Fitting an antibody Fv to an archaeal DUF2769 protein

How does an antibody grip a surface with few large hydrophobic side chains to bury? This site, on an archaeal DUF2769 domain-containing protein, spreads over short helices and loops, mixing small and polar residues with prolines, lysines, tyrosines and a methionine. A binder has to combine shallow nonpolar contacts with hydrogen bonds that repay the cost of displacing water.

Target sequence: MPVDDTKENLAICMNYCGTCPSLPYPPQPMLFCARGKSPEIIVKKGCKCPACLVYARYKLKDLYFCDIGKAP

Starting Fv: VH: EVQLLESGGGLVQPGGSLRLSCAASGFTVSSYNMNWVRQAPGKGLEWVSSILPDGDYTYYADSVKGRFTISRDNSKNTLYLQMNSLRAEDTAVYYCAGDLGGKGMAVWGQGTTVTVSS VL: DIQMTQSPSSLSASVGDRVTITCRSSQRIYKFLNWYQQKPGKAPKLLIFVADDLQSGVPSRFRGSGSETDFTLTISGLQPEDSATYYCQQDLPFPFTFGGGTKVEIK

Co-folded model of the target and the binder:
Amino acid sequence: MPVDDTKENLAICMNYCGTCPSLPYPPQPMLFCARGKSPEIIVKKGCKCPACLVYARYKLKDLYFCDIGKAP
Amino acid sequence: EVQLLESGGGLVQPGGSLRLSCAASGFTVSSYNMNWVRQAPGKGLEWVSSILPDGDYTYYADSVKGRFTISRDNSKNTLYLQMNSLRAEDTAVYYCAGDLGGKGMAVWGQGTTVTVSS
Amino acid sequence: DIQMTQSPSSLSASVGDRVTITCRSSQRIYKFLNWYQQKPGKAPKLLIFVADDLQSGVPSRFRGSGSETDFTLTISGLQPEDSATYYCQQDLPFPFTFGGGTKVEIK
């Protein structure tokens, strides 16, 4: 389910992905499930998406949206 | 060499205010998750507050919400903790600590002591 | 808030022993748990992040394990310099929370 790119969803994202051990540097764009994947190479060290309220709200199933891009 | 150095601790009466500073060198404080962690005498560690890189996202322990404000000054590469309406239970050593994206607080200062007493 | 229950609160062991410290969270935290070592008068030092990843420069005798709610720090071949207090800490969501600590003493 496509994720809306809103300030509310970004704020929720910062509480989870913003502190995620797999978050790349530089971290932009954030809210990867709505905005698309990072241009950086992702070193997968765990994913906080399953605990995220945006993930639950939009019934997402994948992990590492920072690496795979927008939710379909 | 990465270093953090806290300052601004001291003795203050209940209801008083203090501002703690944490000067960073060897890395840019605005690029990392920055934290304040405190430890009361003879007690364990307690997380106090965090600020994320863009500065718009700050988080506080319930025990300090509304009284403490975390901030940073990027031009001085310095993290701050403004502490208002201080209470006896705020007496502790205050550490600043840096975290690179959820991989734990890998860099710590040596701490600054805050004593709240009549 | 996620409470972290750490056990035991203290222990005494001999050089060369295997020491096990446990940490239990009140909610599922997946693997988002860190371990710190603190010696008297010093700042904490990160040992383990993401439950089982060893921080650079930390001796390999330290090992983290566990997931979900039950986590273990193991010291295999205890050394005199390992006398310290150990803390677990969850960093899944804010507010971040620490366990109560485990004081390890050398006999």
């Amino acid at each position: 389910m496509p994720v809306d790119d809103t300030k509310e969803n970004l704020a929720i994202c910062m509480n989870y992905c913003g502190t995620c051990p797999s978050l790349p540097y530089p971290p932009q764009p954030m809210l990867f499930c709505a905005r698309g994947k990072s241009p950086e190479i992702i070193v997968k060290k765990g994913c906080k998406c399953p605990a995220c309220l945006v993930y639950a709200r939009y019934k997402l199933k994948d992990l590492y949206f920072c690496d795979i891009g927008k939710a379909p | 060499e990465v270093q953090l150095l806290e300052s601004g601790g001291g003795l203050v009466q209940p209801g008083g205010s203090l501002r703690l500073s944490c000067a960073a060198s060897g890395f840019t404080v605005s690029s990392y998750n920055m934290n304040w962690v405190r430890q009361a005498p003879g007690k364990g560690l307690e997380w106090v507050s965090s600020i994320l890189p863009d500065g718009d996202y700050t988080y506080y322990a319930d025990s300090v919400k509304g009284r403490f404000t975390i901030s940073r000054d990027n031009s001085k590469n310095t993290l701050y903790l403004q502490m208002n309406s201080l209470r006896a239970e705020d007496t502790a050593v205050y550490y600043c600590a840096g975290d690179l994206g959820g991989k734990g607080m890998a860099v710590w200062g040596q701490g600054t002591t805050v004593t709240v007493s009549s | 808030d996620i409470q972290m229950t750490q056990s035991p609160s203290s222990l005494s062991a001999s050089v060369g022993d295997r020491v096990t410290i446990t940490c239990r969270s009140s909610q599922r935290i997946y693997k988002f748990l860190n371990w710190y070592q603190q010696k008297p008068g010093k700042a904490p030092k990160l040992l383990i992040f993401v439950a089982d990843d060893l921080q650079s420069g930390v001796p390999s005798r330290f090992r983290g394990s566990g997931s979900e709610t039950d986590f273990t720090l193991t010291i295999s071949g205890l050394q005199p310099e390992d006398s310290a207090t150990y803390y677990c800490q969850q960093d899944l969501p804010f507010p971040f929370t620490f366990g109560g600590g485990t004081k390890v003493e050398i006999k």

All structures and binding outcomes here come from computation, not from experiment. Numbering is sequential along each chain. Antibody residues carry the label VH or VL, and unlabelled residues belong to the target.

In the starting model, VL Phe32 lies against Pro21, Gly46, Cys47 and Lys48, with VL Tyr30 on Pro50 and Ala51. VL Asp91 and VL Leu92 hydrogen-bond to Lys48 through their backbones, VL Phe94 and VL Phe96 cover Thr19, and VL Asp53 pairs with Lys45. VH Leu52 and VH Tyr57 meet Met14, while VH Ser31 reaches Tyr25. Each mutant is built on and compared with the current lead, initially this Fv.

1. The VL Y30G, VL F32I and VL P93Y mutant shows far poorer predicted binding. It yields no reliable complex, so its contacts are unknown. The mutations strip CDR-L1 of the rings that cover Pro50, Ala51 and the Gly46–Lys48 stretch, and add bulk near Tyr16. Lost packing is a plausible cause, though no mutation can be singled out.

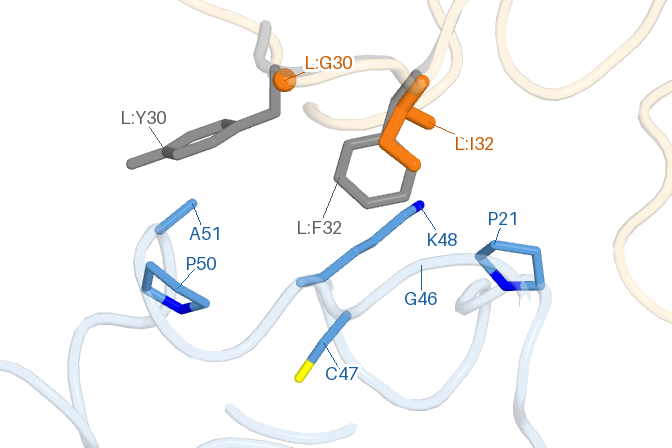
VL F32I and VL Y30G, overlaid on the earlier pose near Pro21, Gly46–Lys48, Pro50 and Ala51, with old side chains gray, new ones orange and target residues blue. Throughout, dashed lines are the polar contacts of just the one model drawn; the text follows the consensus of the predictions, so the two can differ.

2. VH G102D and VL D91E, placed in the current lead, shift predicted binding unfavorably. The model settles on no dependable pose. A carboxylate replaces a CDR-H3 glycine that skims the uncharged Thr19, Cys20 and Pro21, where shedding its water could be costly. The longer VL Glu91 might also disturb the backbone bond to Lys48.

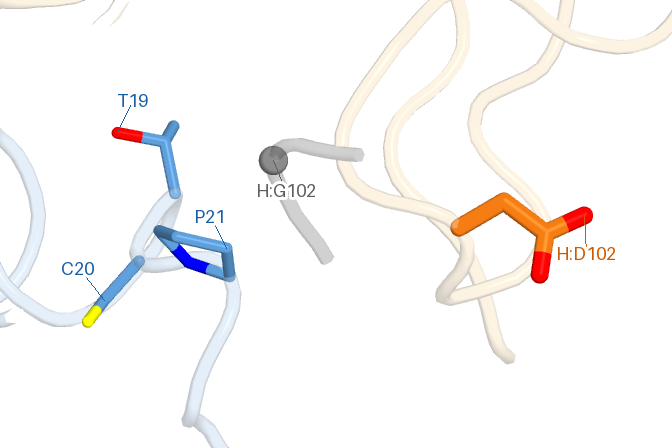
VH G102D, overlaid on the earlier pose beside Thr19, Cys20 and Pro21.

3. One would expect the VH G102N and VL Y30L mutant to bind more tightly than the current lead. VH Asn102 rests on Thr19 and Cys20 and hydrogen-bonds to the Cys20 backbone, a good use for a neutral amide. VL Leu30 keeps Pro50 but gives up Ala51. Elsewhere, VL Leu92 gains Tyr16 and the VL Phe94 backbone bonds to Asn15, while the Lys45 salt bridge and the contact of VH Lys103 with Pro21 disappear. Both mutations are carried forward.

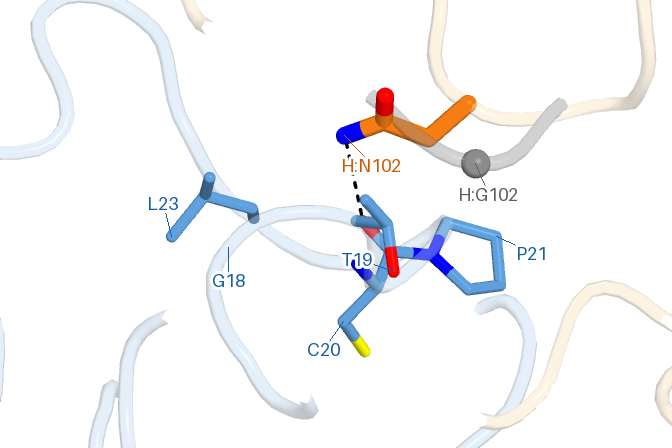
VH G102N among Gly18, Thr19, Cys20, Pro21 and Leu23.

4. For VL L92N with VL P93T, the computed verdict is a large loss. No trustworthy pose emerges. In the current lead, VL Leu92 lies against Tyr16, Lys48 and Ala51, and VL Pro93 also meets Tyr16. Polar replacements probably suit this mostly nonpolar patch less well, and may reshape CDR-L3.

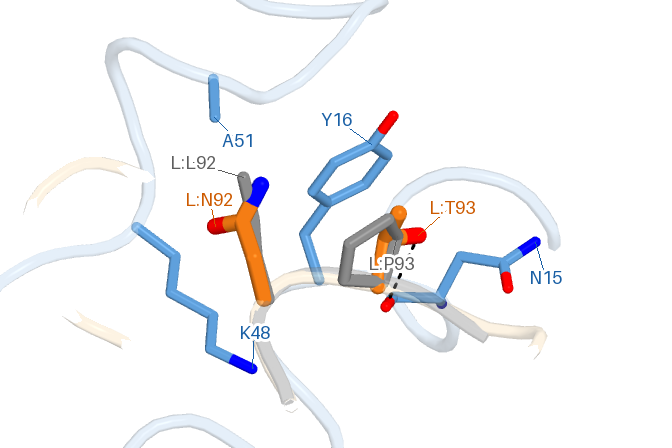
VL L92N and VL P93T with Asn15, Tyr16, Lys48 and Ala51.

5. The VH S31R and VH N33G mutant shows essentially unchanged predicted binding. VH Arg31 leans on Tyr25, which the serine now only brushes, while VH Gly33 gives up a faint contact with Gly18 and Thr19. These CDR-H1 changes may be minor or may cancel, and neither is kept.

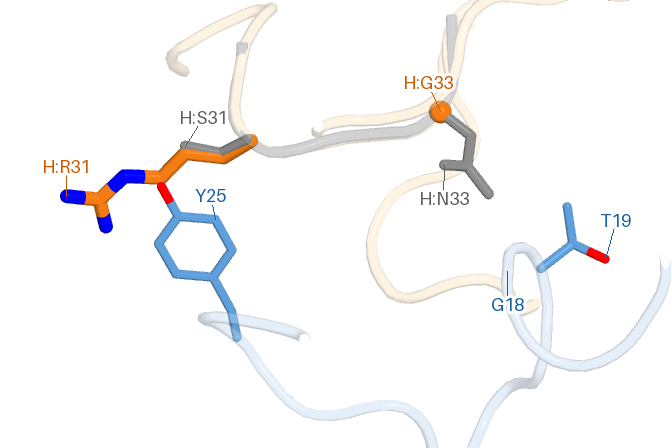
VH S31R and VH N33G with Gly18, Thr19 and Tyr25.

6. Introducing VH N33F and VL L30Y shifts predicted binding sharply for the worse. The complex cannot be modelled with confidence. Tyrosine at VL 30 fits against Pro50 in the starting Fv, so suspicion leans toward VH Phe33, which may crowd Gly18 and Thr19. The pairing leaves that unproven.

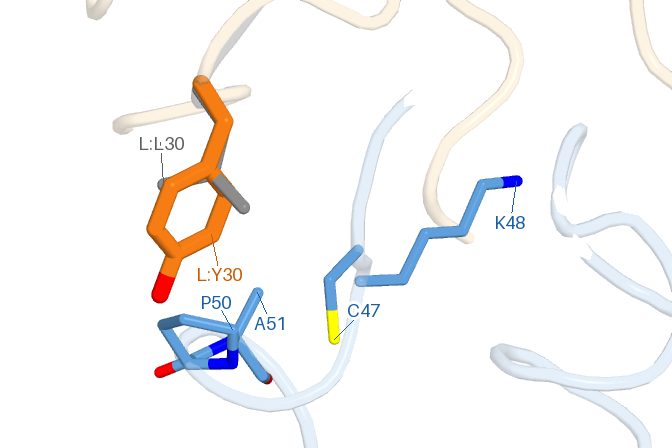
VL L30Y, overlaid on the earlier pose near Cys47, Lys48, Pro50 and Ala51.

7. With VH G101A and VL D91Y, one would expect much weaker binding. The pose is uncertain. VH Gly101 only grazes Pro21, and VL Asp91 binds Lys48 through its backbone, so direct side-chain contacts explain little. A tyrosine at VL 91 may disrupt the loop that presents that backbone.

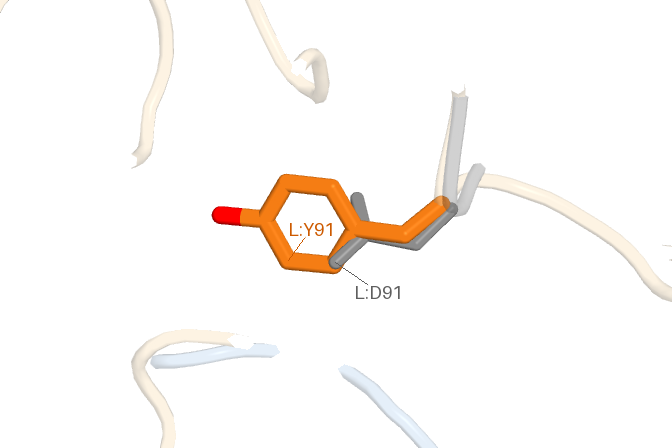
VL D91Y, overlaid on the earlier pose, with no target residue close enough to draw.

8. Combining VH Y59F, VL L30R and VL F96L gives a computed verdict of heavy loss. There is no credible pose to inspect. The mutations remove a hydroxyl near Met14 and Asn15, put a positive charge by Pro50 and Lys48, and shrink the side chain covering Thr19. Charge repulsion and thinner packing are both possible explanations.

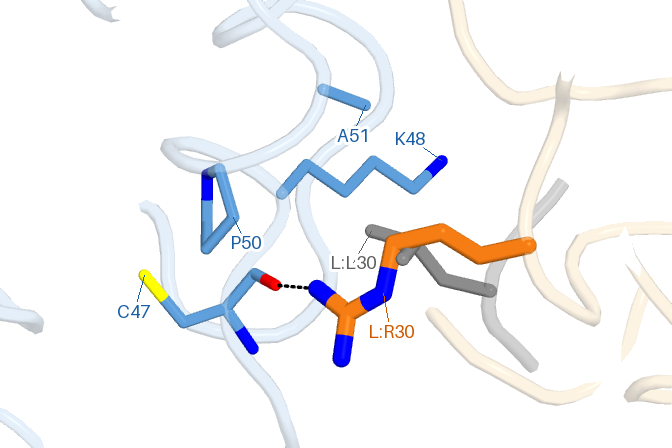
VL L30R with Cys47, Lys48, Pro50 and Ala51.

9. The VH Y59S, VL L92M and VL F94T mutant shows poorer predicted binding. VL Met92 reproduces the leucine's contacts, while VH Ser59 falls out of reach of the target. VL Thr94 adds a hydrogen bond to Asn15 but leaves Thr19, as does VH Asn102, and VL Phe32 slips off Gly46. New contacts with Tyr25, Lys48 and Pro50 apparently fail to compensate.

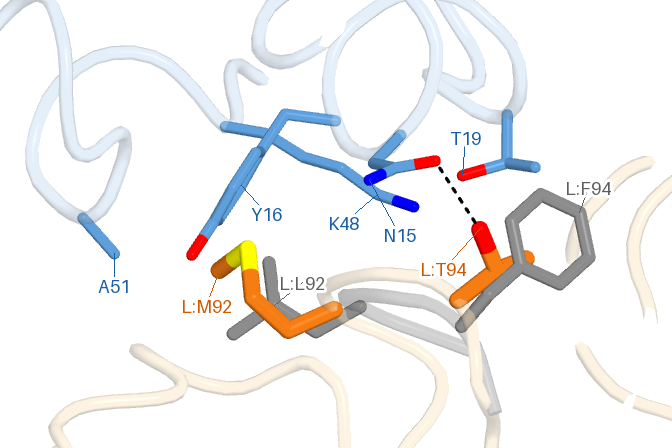
VL L92M and VL F94T with Asn15, Tyr16, Thr19, Lys48 and Ala51.

10. VH Y57P, VH K103N and VL L30V, added to the current lead, move predicted binding strongly in the unfavorable direction. No convincing pose is found. Removing VH Lys103 should ease repulsion from Lys45, but proline takes the ring away from Met14 and constrains CDR-H2, and valine has less reach toward Pro50. Those costs may dominate.

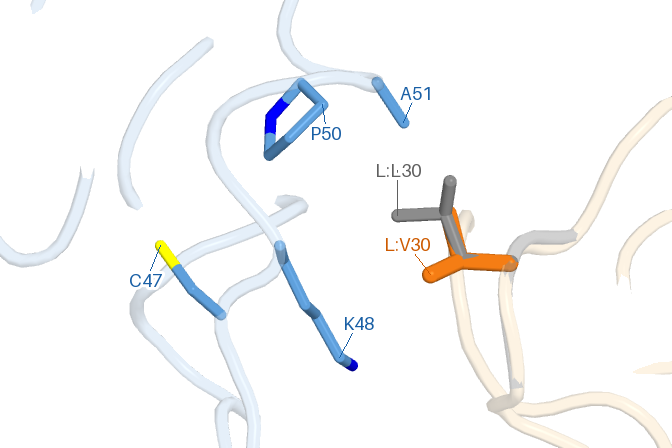
VL L30V, overlaid on the earlier pose near Cys47, Lys48, Pro50 and Ala51.

11. The VL P93G and VL F96Y mutant would be expected to bind more tightly. The contacts do not explain why: VL Gly93 leaves Tyr16 and merely brushes Asn15, and VL Tyr96 touches Thr19 more lightly than the phenylalanine. Glycine may let CDR-L3 adopt a more comfortable shape. Both mutations join the current lead.

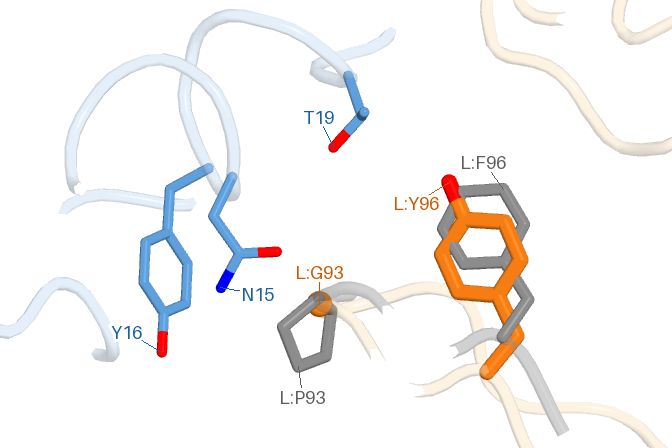
VL P93G and VL F96Y with Asn15, Tyr16 and Thr19.

12. For VH L52I with VL F94S, the modelled verdict is a large loss. VH Ile52 contacts Thr19 instead of Met14, and VH Tyr59 gains Asn15. VL Ser94, like the earlier threonine, adds a hydrogen bond to Asn15 while abandoning Thr19. An extra polar bond seems a poor trade for the ring, although the lost Met14 contact may also matter.

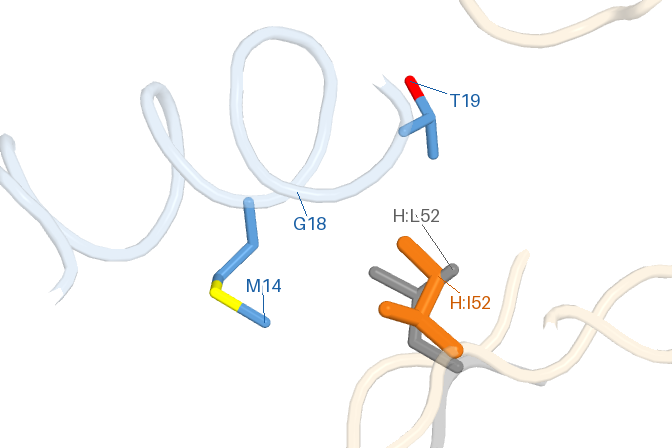
VH L52I with Met14, Gly18 and Thr19.

13. The VH N102D and VL F94M mutant shows far poorer predicted binding. VH Asp102 forms a salt bridge with Lys45 but loses the packing on Thr19 and Cys20 and the bond to the Cys20 backbone. VL Met94 also leaves Thr19, while VH Ser31 engages Tyr25. An exposed ion pair probably cannot replace the amide's close fit, and aspartate, unlike asparagine, has no side-chain hydrogen to donate.

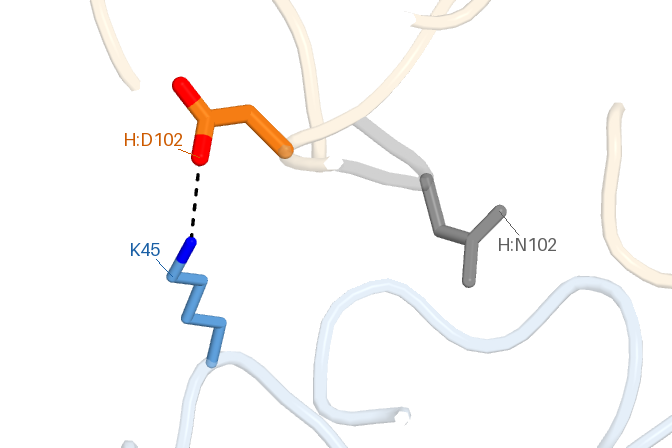
VH N102D beside Lys45, with the earlier binder overlaid on the new pose.

14. VH N33S and VL F32V together shift predicted binding steeply downward. VH Ser33 loses only a marginal contact with Thr19. VL Val32, however, just grazes Lys48, whereas the phenylalanine spans Pro21 and Gly46–Lys48, and VL Leu92 stops packing on Lys48 too. Losing the broad ring is the likelier cause, despite a new bond from VH Asn102 to the Gly18 backbone.

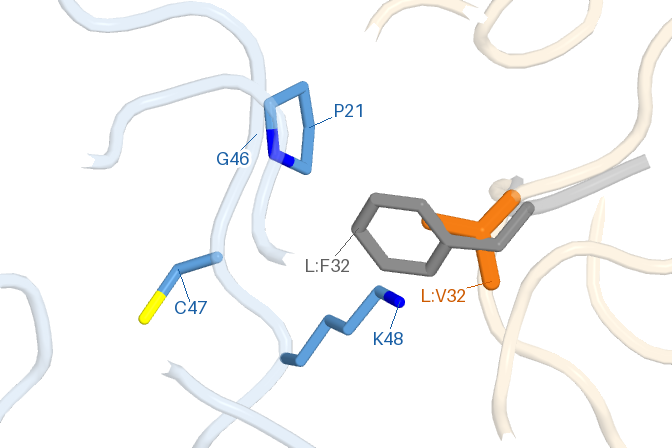
VL F32V with Pro21, Gly46, Cys47 and Lys48.

15. One would expect the VH Y59F and VL L92F mutant to bind much more weakly. VH Phe59 gains packing on Asn15, and VH Asn102 bonds to Gly18. VL Phe92 retains Ala51 and the backbone bond to Lys48 but no longer nestles against Tyr16 or Lys48. VL Leu30 also loses Pro50, and VL Phe94 its bond to Asn15, suggesting that a rigid ring here displaces its neighbors.

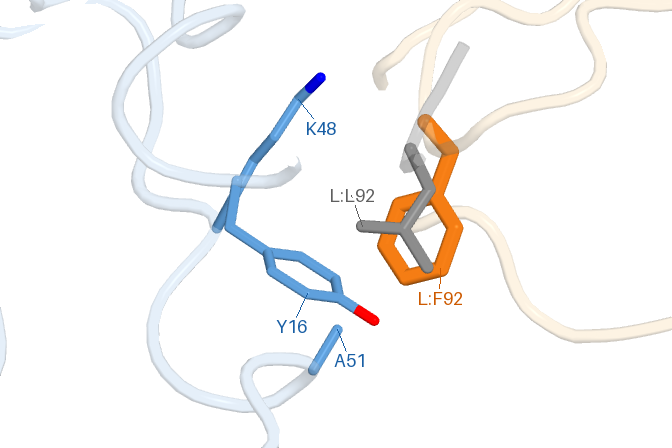
VL L92F with Tyr16, Lys48 and Ala51.

16. For VH D54T, VH G101F and VL Y96W, the computed verdict is a gain. VH Phe101 lies against Tyr25, where the glycine only skimmed Pro21, and the larger VL Trp96 restores packing on Thr19. VH Asn102 adds hydrogen bonds to Tyr25 and the Gly18 backbone, while VH Thr54 makes no lasting contact. The added aromatic surface probably helps, though the credit is shared. All these mutations are carried forward.

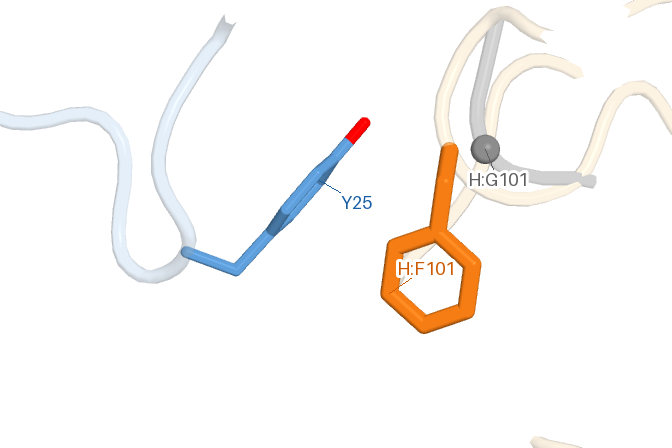
VH G101F with Tyr25.

17. The VH F101V and VL D53Y mutant shows poorer predicted binding. VH Val101 falls short of Tyr25 and only brushes Pro21, and VH Asn102 loses its bond to Tyr25. VL Tyr53 lies against Lys45, replacing the salt bridge that is present again in the current lead. Either loss could account for the decline.

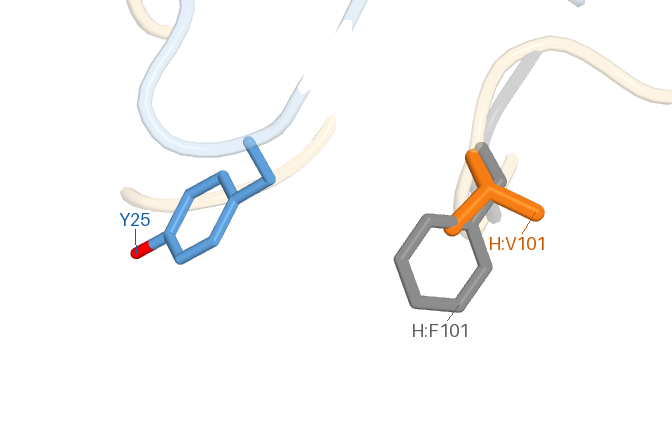
VH F101V with Tyr25.

The best design is mutant 16, predicted to bind far better than the starting Fv through a confidently modelled interface. It carries VH D54T, VH G101F, VH G102N, VL Y30L, VL P93G and VL F96W.

Final Fv: VH: EVQLLESGGGLVQPGGSLRLSCAASGFTVSSYNMNWVRQAPGKGLEWVSSILPTGDYTYYADSVKGRFTISRDNSKNTLYLQMNSLRAEDTAVYYCAGDLFNKGMAVWGQGTTVTVSS VL: DIQMTQSPSSLSASVGDRVTITCRSSQRILKFLNWYQQKPGKAPKLLIFVADDLQSGVPSRFRGSGSETDFTLTISGLQPEDSATYYCQQDLGFPWTFGGGTKVEIK

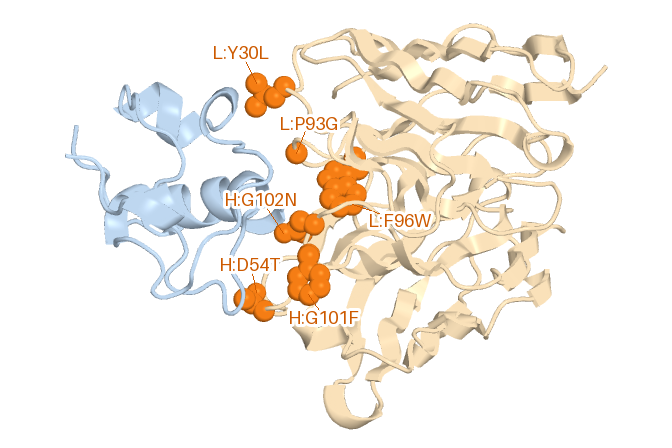
The final complex, with the target pale blue, the binder pale orange and side chains that differ from the start as orange spheres.

Because the mutations come in groups, the preferences at individual positions are inferences. Around Gly18–Cys20, the predictions favor a neutral amide at VH 102 that bonds to the target backbone, with aromatic rings at VL 94 and VL 96 covering Thr19. They favor another ring at VH 101 against Tyr25, and VH Leu52 and VH Tyr57 on Met14.

Around Lys48, they favor a broad ring at VL 32, leucine at VL 30 for Pro50, and a flexible aliphatic side chain at VL 92. VL Asp91 and VL Leu92 supply backbone bonds to Lys48, with glycine next door at VL 93, and VL Asp53 supplies the charge partner for Lys45.

The predictions argue against shrinking VL Phe32, replacing VL Asp91, putting a polar or aromatic residue at VL 92, or placing an acid at VH 102. They also discourage giving up the packing on Thr19 for an extra hydrogen bond or salt bridge.